# Design review: a minibinder against histidinol-phosphatase

The surface of histidinol-phosphatase covered by this binder consisted mostly of loops, several of them rich in acidic residues, together with tyrosines presented by helices. The binder was an 82-residue miniprotein with three helices. All structures and outcomes here were predicted by a structural model, and none was verified by measurement.

Target sequence: MKADYHLHSEFSDDSTEPMENQVERAIEIGLDELCFTDHVDYGIKRDWDDPRGIMYRGGDGVNSSADDREPLANVDYPKYFAKAKRMREEYAGRVSVKAGLEFGIQTGTLGKYRTLFSTYRDDLDFVLLSMHQVDNQEFWNGEYFKGRTQQEYNDAYYDEIYRVQQQFKDYSVLAHLDLLARYDPAGPYPFDKVRDQVAEILKLSIRDGKGIEINTSSWHYGLADTQPSRKILALYKDLGGKVFTFGSDAHKTAFLGDHFADARRIVRDEIGLTEFCTFDHMEPVFHKIED

Starting design: MTKKQKRLRRRLKRKLKKRRKDARKFLREVKENPDRKLTDEQIVFHLILKLLGGIDPGRLDIYGVEYKDVKKIAKKLLKEFK

Computed backbone of the complex, before any changes:
């Protein structure tokens, strides 16, 4: 079994890739399964049917009318799930197509995600729990780091993940747990300074029957590791963690399944974890890691 | 290219020129803080973020600009700084 459990399509506001192209690419590279995980970021983005209208990135303010600017919107859920179902049916017997979402959740947005999950539970195979922003401040644009020391923004990042986990159980795995390291302008933050926080996050996920994503897009961002890092993977194993997925975070066909051979080598040969998961209607299915 | 893409590309190229000073400021901050252990690849990525200033690097195709072209600018800035 070879599967990619983190990728985006035209239904994410930062991808123009038709679902068909990702599915055809998956067949081309020999994947047995792929799960679409287009992102939803309440607090930063609005739904397409929001009576206030969607927002636009790069505008002069919140809720600006579109002109030349990019729409800043969540997934169009009815169209998304309908198309994912068509892909599953059209490609049946060639590749398995699963439907998921990436929840960019915060403590201030819990109610929105509870409603979203309740509405689409029967359509969902898999949910990523992602920390894409803290206090509605994003990482990639530098806003989150302003006015905080490296210790302060690392502490607040992992604290927010834990607070969300305590209050939200409708997810499958924690996405790219150490995402902050990708964007940290001060350089590496010592693992020992976050180890106890990360251990509590991992213990809670394990207790709840959840897991972690092993994300391979890290190499595109100049990291010499998976996300989460080898040190976090070793800790996950030592704590008795069983559930994990591989995800490329591909926004284009060229990156689908990218670095999965490297990730398999790290996970199996360096860390000693031998089985990964796919998901069916939110339930994990275990498979041996194979070359 | 579409007429919209040509207009957006011109806007982005003007922005890239203006934001070179923000990118150079980042390079000075890295040099002045020897405890930062950023690799050249990580530095190039942060330079790309500074150059794009509020534009998602994953959406550059909308602007008719390729990521590799912005990366080339960032690599040149790093080489000139060294």
């Amino acid at each position: 079994m070879k599967a990619d459990y983190h990728l985006h399509s035209e239904f994410s506001d930062d991808s123009t890739e038709p679902m068909e192209n990702q599915v055809e690419r998956a067949i081309e590279i020999g994947l047995d399964e792929l799960c679409f995980t287009d992102h939803v970021d309440y607090g930063i983005k609005r739904d397409w049917d929001d009576p206030r209208g969607i927002m636009y990135r790069g505008g002069d303010g919140v809720n600006s009318s579109a002109d030349d600017r990019e729409p800043l919107a969540n997934v169009d859920y009815p169209k998304y799930f309908a198309k994912a179902k068509r892909m599953r049916e059209e490609y049946a017997g060639r590749v398995s197509v699963k439907a998921g979402l990436e929840f960019g959740i915060q403590t201030g947005t819990l109610g929105k995600y509870r409603t979203l999950f309740s509405t689409y539970r029967d359509d969902l195979d898999f949910v990523l729990l992602s920390m894409h922003q803290v206090d509605n401040q994003e990482f990639w644009n530098g806003e989150y780091f302003k006015g905080r020391t490296q210790q302060e923004y690392n502490d607040a990042y992992y604290d927010e993940i834990y607070r969300v986990q305590q209050q939200f159980k409708d997810y499958s795995v924690l996405a790219h747990l150490d995402l902050l390291a990708r964007y940290d302008p001060a350089g590496p933050y010592p693992f020992d300074k976050v180890r106890d926080q990360v251990a509590e996050i991992l213990k809670l996920s394990i207790r709840d029957g959840k897991g972690i994503e092993i994300n391979t897009s890290s190499w595109h961002y100049g990291l010499a590791d998976t996300q989460p890092s080898r040190k976090i993977l070793a800790l996950y194993k030592d704590l008795g963690g069983k559930v994990f997925t591989f995800g490329s975070d591909a926004h284009k066909t060229a990156f689908l399944g990218d670095h999965f051979a490297d990730a398999r080598r790290i996970v199996r040969d360096e860390i000693g974890l031998t089985e990964f998961c796919t998901f069916d209607h939110m339930e994990p299915v275990f498979h041996k890691i194979e070359d | 290219m579409t007429k919209k893409q040509k207009r957006l590309r011109r806007r982005l190229k003007r922005k890239l020129k203006k934001r070179r000073k923000d990118a150079r400021k980042f390079l000075r901050e890295v040099k002045e803080n020897p405890d930062r252990k950023l690799t050249d690849e990580q530095i190039v990525f942060h330079l790309i973020l500074k150059l794009l200033g509020g534009i998602d690097p994953g959406r550059l195709d909308i602007y008719g600009v390729e990521y590799k072209d912005v990366k080339k600018i960032a690599k040149k800035l790093l080489k000139e700084f060294k």

Each candidate was made from, and compared with, the best design up to that point, called the reference.

## F45G

F45G was predicted to be a far worse binder than the starting design. In the binder's second helix, F45 had rested against target Y183 and Y221. With glycine, the model could not place the binder reliably. Glycine removes the ring and tends to destabilize helices, and either effect could have contributed.

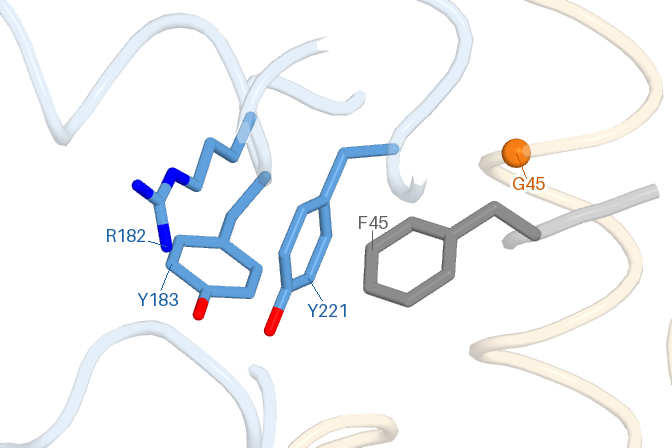
F45G beside target Y183 and Y221, with the old side chain in gray, the new residue in orange and target residues in blue. In every panel, a dashed line is a polar contact in that particular model; the description keeps to bonds found in a majority of the models.

## F26H+F45A

Judged against the reference, F26H+F45A diminished predicted binding. Binder F26, in the first helix, had only grazed target P185, and histidine made no lasting contact. A45 still met target Y221 but no longer reached Y183, and several contacts shifted elsewhere. The lost tyrosine packing was a plausible cause, although the two mutations were not separated.

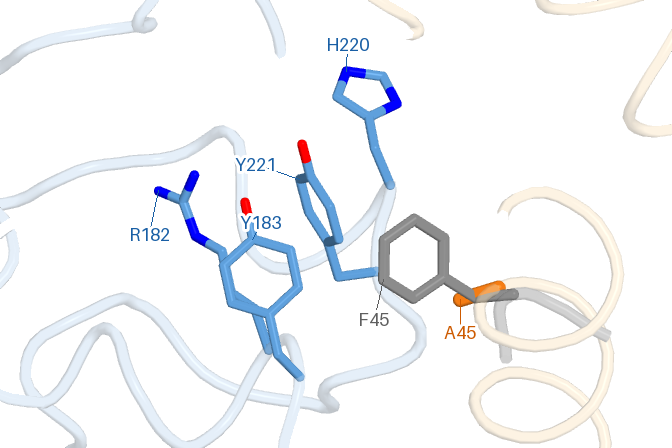
F45A with target R182, Y183, H220 and Y221.

## F45Q

The F45Q complex was expected to hold together far less tightly than the reference. No dependable binding arrangement emerged, so there were no new contacts to inspect. A flexible, polar amide was presumably a poor substitute for a ring against the two target tyrosines.

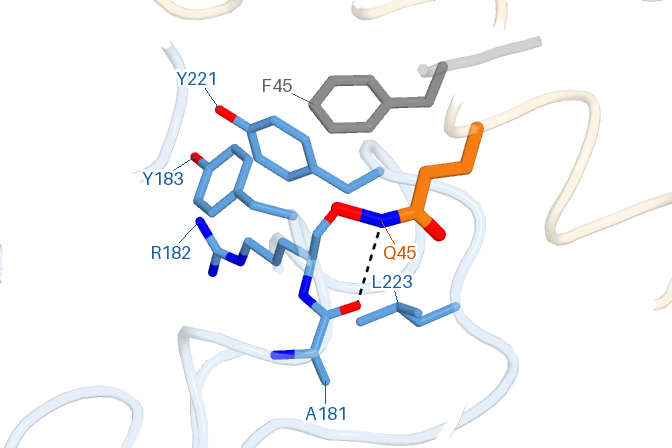
F45Q near target Y183, Y221 and L223.

## L38F

The model indicated that L38F strengthened the interface, and this candidate became the reference. In the loop before the binder's second helix, L38 had touched only target G187, whereas phenylalanine lay across P185, A186 and G187. Its broad face probably suited this stretch of proline and small residues, outweighing the loss of packing between binder H46 and target P185.

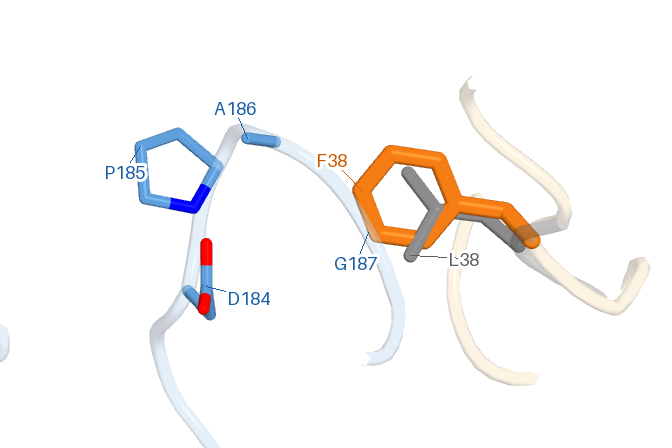
L38F beside target D184, P185, A186 and G187.

## F45W

F45W was a roughly neutral change in the prediction and was not kept. Tryptophan preserved the packing against target Y183 and Y221 and added a hydrogen bond to the backbone of target R182. Binder R11 also gained one to target S64. The site apparently accepted a larger aromatic ring, but the extra bonds brought no clear benefit.

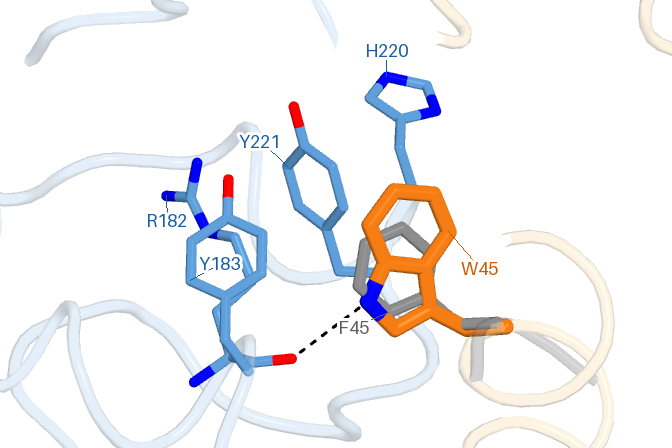
F45W with target R182, Y183 and Y221.

## E41D+Y67R

Relative to the reference, E41D+Y67R improved computed binding, and both mutations were carried forward with L38F. Binder position 41, in the second helix, lay against target G222 with either acid. In the third helix, Y67 had merely brushed target H220, while arginine hydrogen-bonded to its backbone. A long hydrogen-bond donor may have suited that spot, but neither mutation was tested alone, so the gain belonged to the pair.

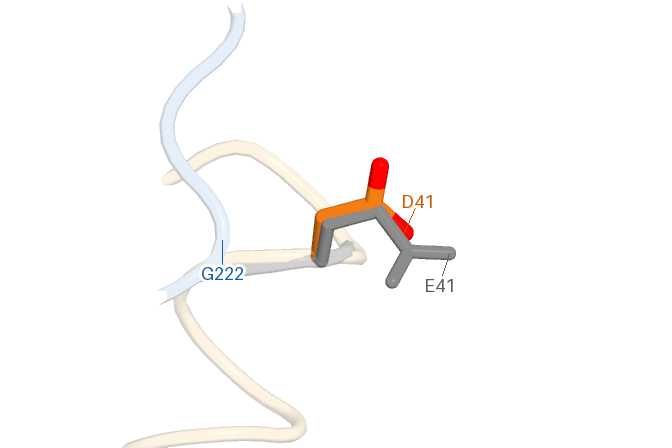
E41D next to target G222.

## K13F

The K13F variant was modelled to bind about as tightly as the reference, which stayed unchanged. Neither lysine nor phenylalanine at this position in the binder's first helix made sustained contact with the target, which probably explained the indifference.

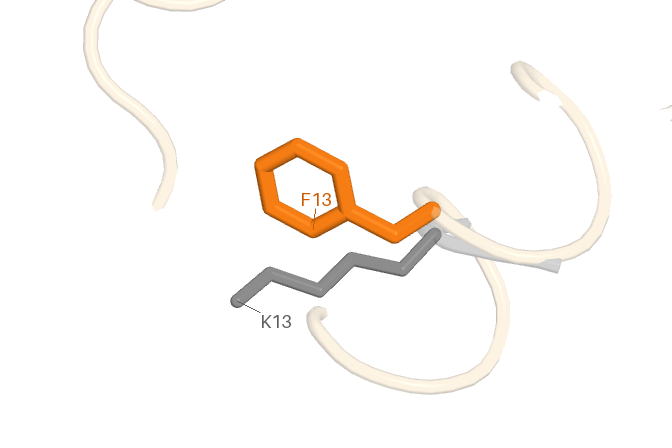
K13F, with no target residue near enough to be drawn.

## F81Y

According to the model, F81Y left the interface about as strong as before, and it was not adopted. Both rings stayed out of regular contact with the target at this site in the binder's third helix, so the added hydroxyl had no evident partner there.

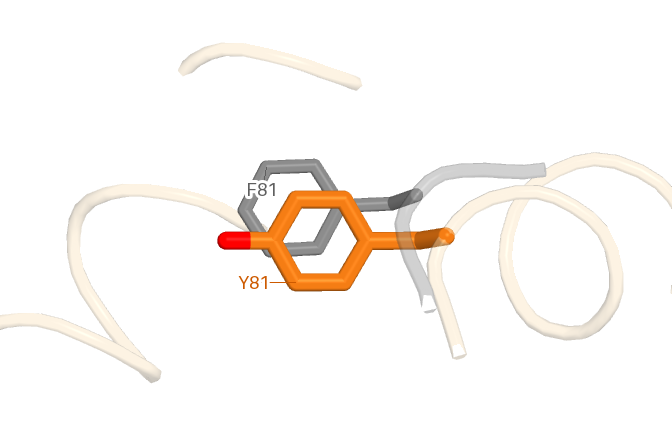
F81Y, with no target residue within drawing distance.

## F45R

F45R came out as a much poorer predicted binder. Arginine lay against target H220 and Y221 and hydrogen-bonded to the H220 backbone, but gave up Y183. Binder F38, D41 and Q42 lost packing against target A186, G222 and L223, respectively. New contacts, including binder L49 against target Y183, apparently could not make up for the missing ring.

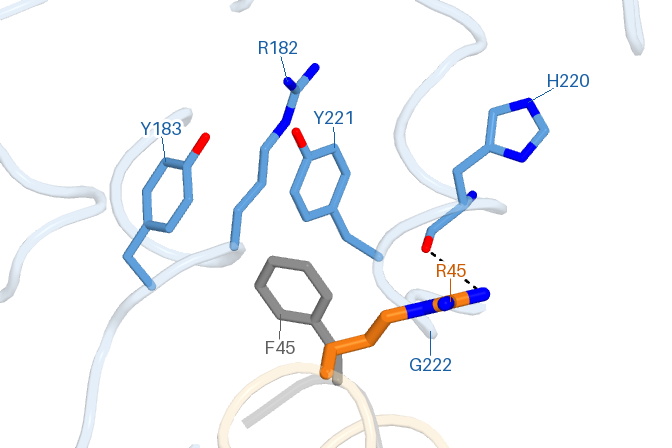
F45R among target Y183, H220, Y221 and G222.

## F45L

Compared with the reference, F45L greatly reduced predicted binding. Leucine retained target Y221 and lost Y183, while binder H46 regained target P185. Because leucine is hydrophobic and favors helices, the result suggested that those properties were insufficient. Of the residues tried at binder position 45, only the aromatic ones were seen to engage both tyrosines.

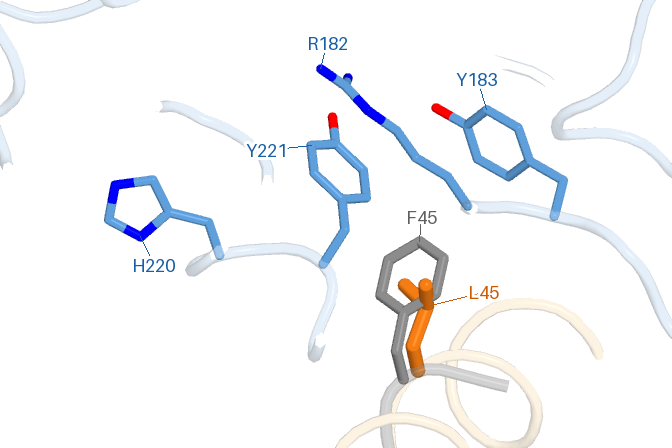
F45L beside target Y183 and Y221.

## F38L+R59Q

The complex with F38L+R59Q was computed to be far weaker than the reference. Binder L38 again touched only target G187. In the loop after the second helix, binder R59 had formed salt bridges with target D13 and E70 and hydrogen bonds to the backbones of D13 and P71. Glutamine kept only packing against target D14 and E70. Undoing L38F probably cost something, but the share due to each mutation was unresolved.

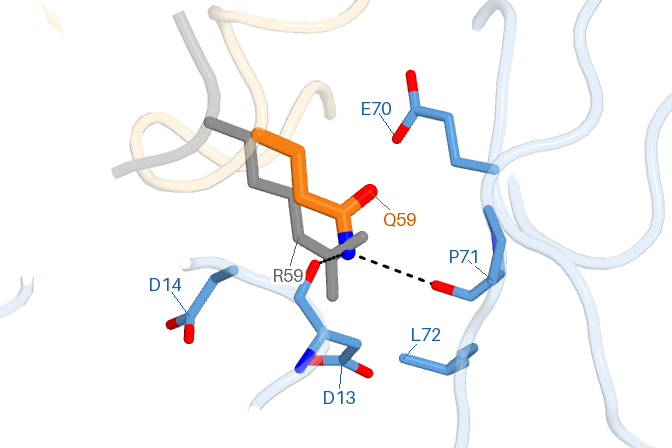
R59Q with target D13, D14, E70 and P71.

## R59S

In the model, R59S strengthened the interface, and it joined the reference. Serine gave up the arginine's salt bridges and backbone bonds, but stayed against target D14 and hydrogen-bonded to it. It also removed a positive charge from near target K45. Elsewhere, binder K4 bonded to the backbone of target R69, binder L49 met target Y183, and binder R11 traded its salt bridge with target D68 for a backbone hydrogen bond. A small polar residue may have relieved repulsion and let the binder settle more favorably.

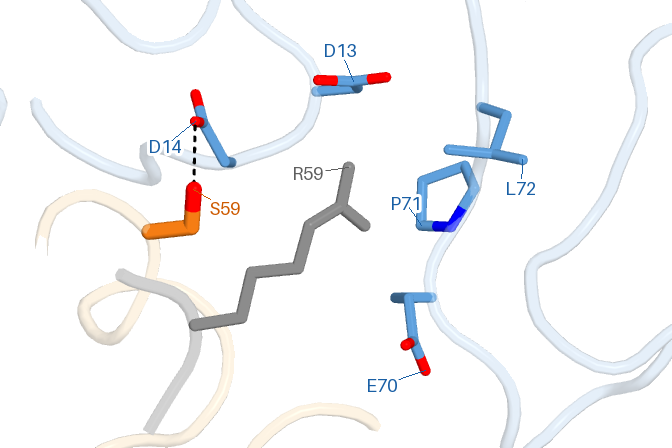
R59S near target D13, D14 and E70.

## R36M

R36M was predicted to make a worse binder. In the loop before the second helix, binder R36 had hydrogen-bonded to the backbone of target P185 and leaned on A186. Methionine kept the packing, but its side chain could not donate the bond. Binder D56 also lost hydrogen bonds to target Y183 and Y221, suggesting that the effect spread beyond the mutated loop.

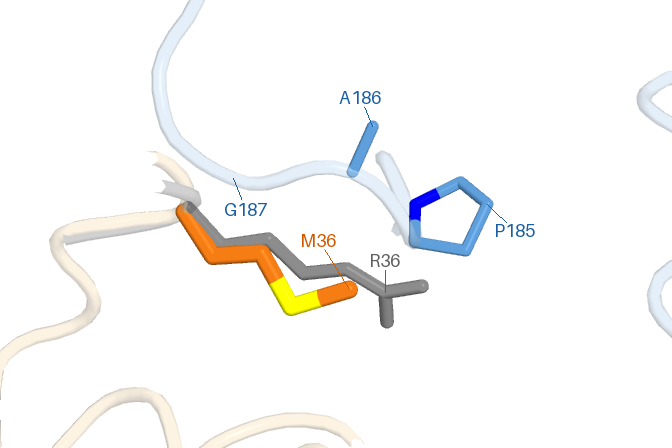
R36M beside target P185, A186 and G187.

## R36Q

Set against the reference, R36Q sharply lowered expected binding. Glutamine likewise kept target A186 and lost the bond to P185, perhaps because it was too short to reach. Binder K4 lost its bond to target R69, and binder D56 its packing against both target tyrosines. The contacts did not clearly explain why glutamine fared worse than methionine.

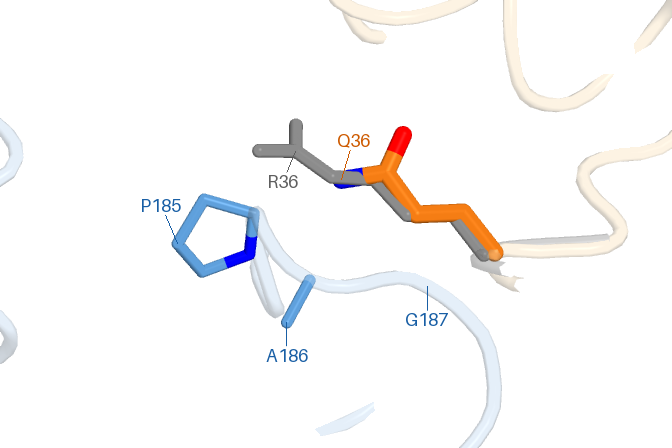
R36Q with target P185, A186 and G187.

## D61N

The D61N variant was predicted to bind less tightly than the reference. In the loop before the third helix, binder D61 had nestled against target S15 and K252 and hydrogen-bonded to both the side chain and backbone of T16. Asparagine kept only the side-chain bond, and other contacts rearranged. Despite the like charge of target E17 nearby, the carboxylate seemed the better fit, probably because both its oxygens can accept hydrogen bonds.

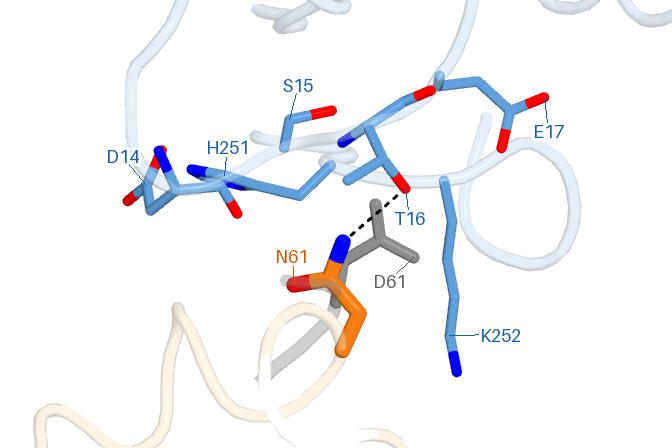
D61N among target S15, T16, E17 and K252.

## L49W

The model had L49W weakening the interface, so leucine stayed. In the binder's second helix, L49 had contacted target Y183. Tryptophan kept that contact, added packing against target W140 and bonded to its backbone, while binder R67 regained its bond to target H220. These gains did not explain the outcome, though strain from the bulkier ring was one possibility.

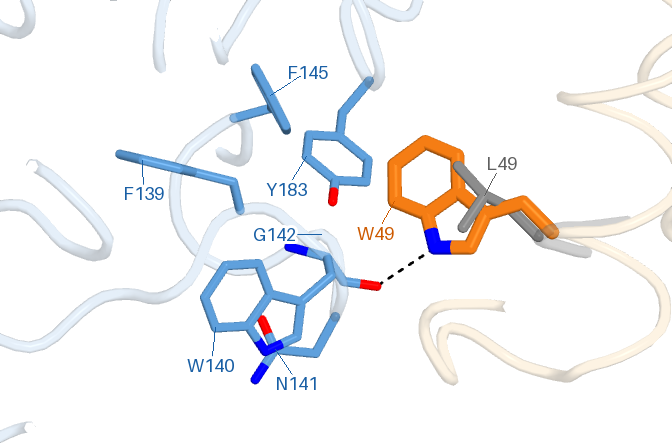
L49W near target W140, N141 and Y183.

## L38F+E41D+R59S+Y67R

The best design overall carried L38F+E41D+R59S+Y67R. It was predicted to bind far better than the start, and its interface was modelled with confidence.

Final design: MTKKQKRLRRRLKRKLKKRRKDARKFLREVKENPDRKFTDDQIVFHLILKLLGGIDPGSLDIYGVERKDVKKIAKKLLKEFK

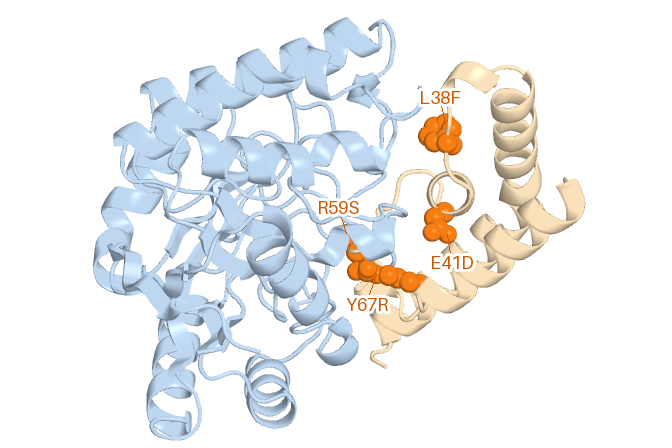
The whole final complex, with the target in pale blue, the binder in pale orange and side chains that differ from the start as orange spheres.

## What the predictions favored

The predictions favored an aromatic residue at binder position 45, either phenylalanine or tryptophan, spanning target Y183 and Y221. Binder H46, L49 and D56 also engaged this tyrosine patch in the final model. Along the target loop from P185 to G187, the preferred binder residues were arginine at 36, donating a hydrogen bond to the backbone, and phenylalanine at 38, supplying a broad packing surface.

At the acidic loop, the model preferred a small hydroxyl side chain at binder position 59, facing target D14, and aspartate at 61, facing target T16. Binder D41 and R67 were favored as a pair, although R67 ended up against target F255 without its earlier bond to H220. Mutations at binder positions 13 and 81, which lacked stable target contacts, made little difference.

The predictions argued against non-aromatic residues at binder position 45, methionine or glutamine at 36, asparagine at 61 and tryptophan at 49. Extra contacts or a charge opposite to the target's did not reliably improve predicted binding, and side chains appeared to do best when their shape and reach matched the local surface.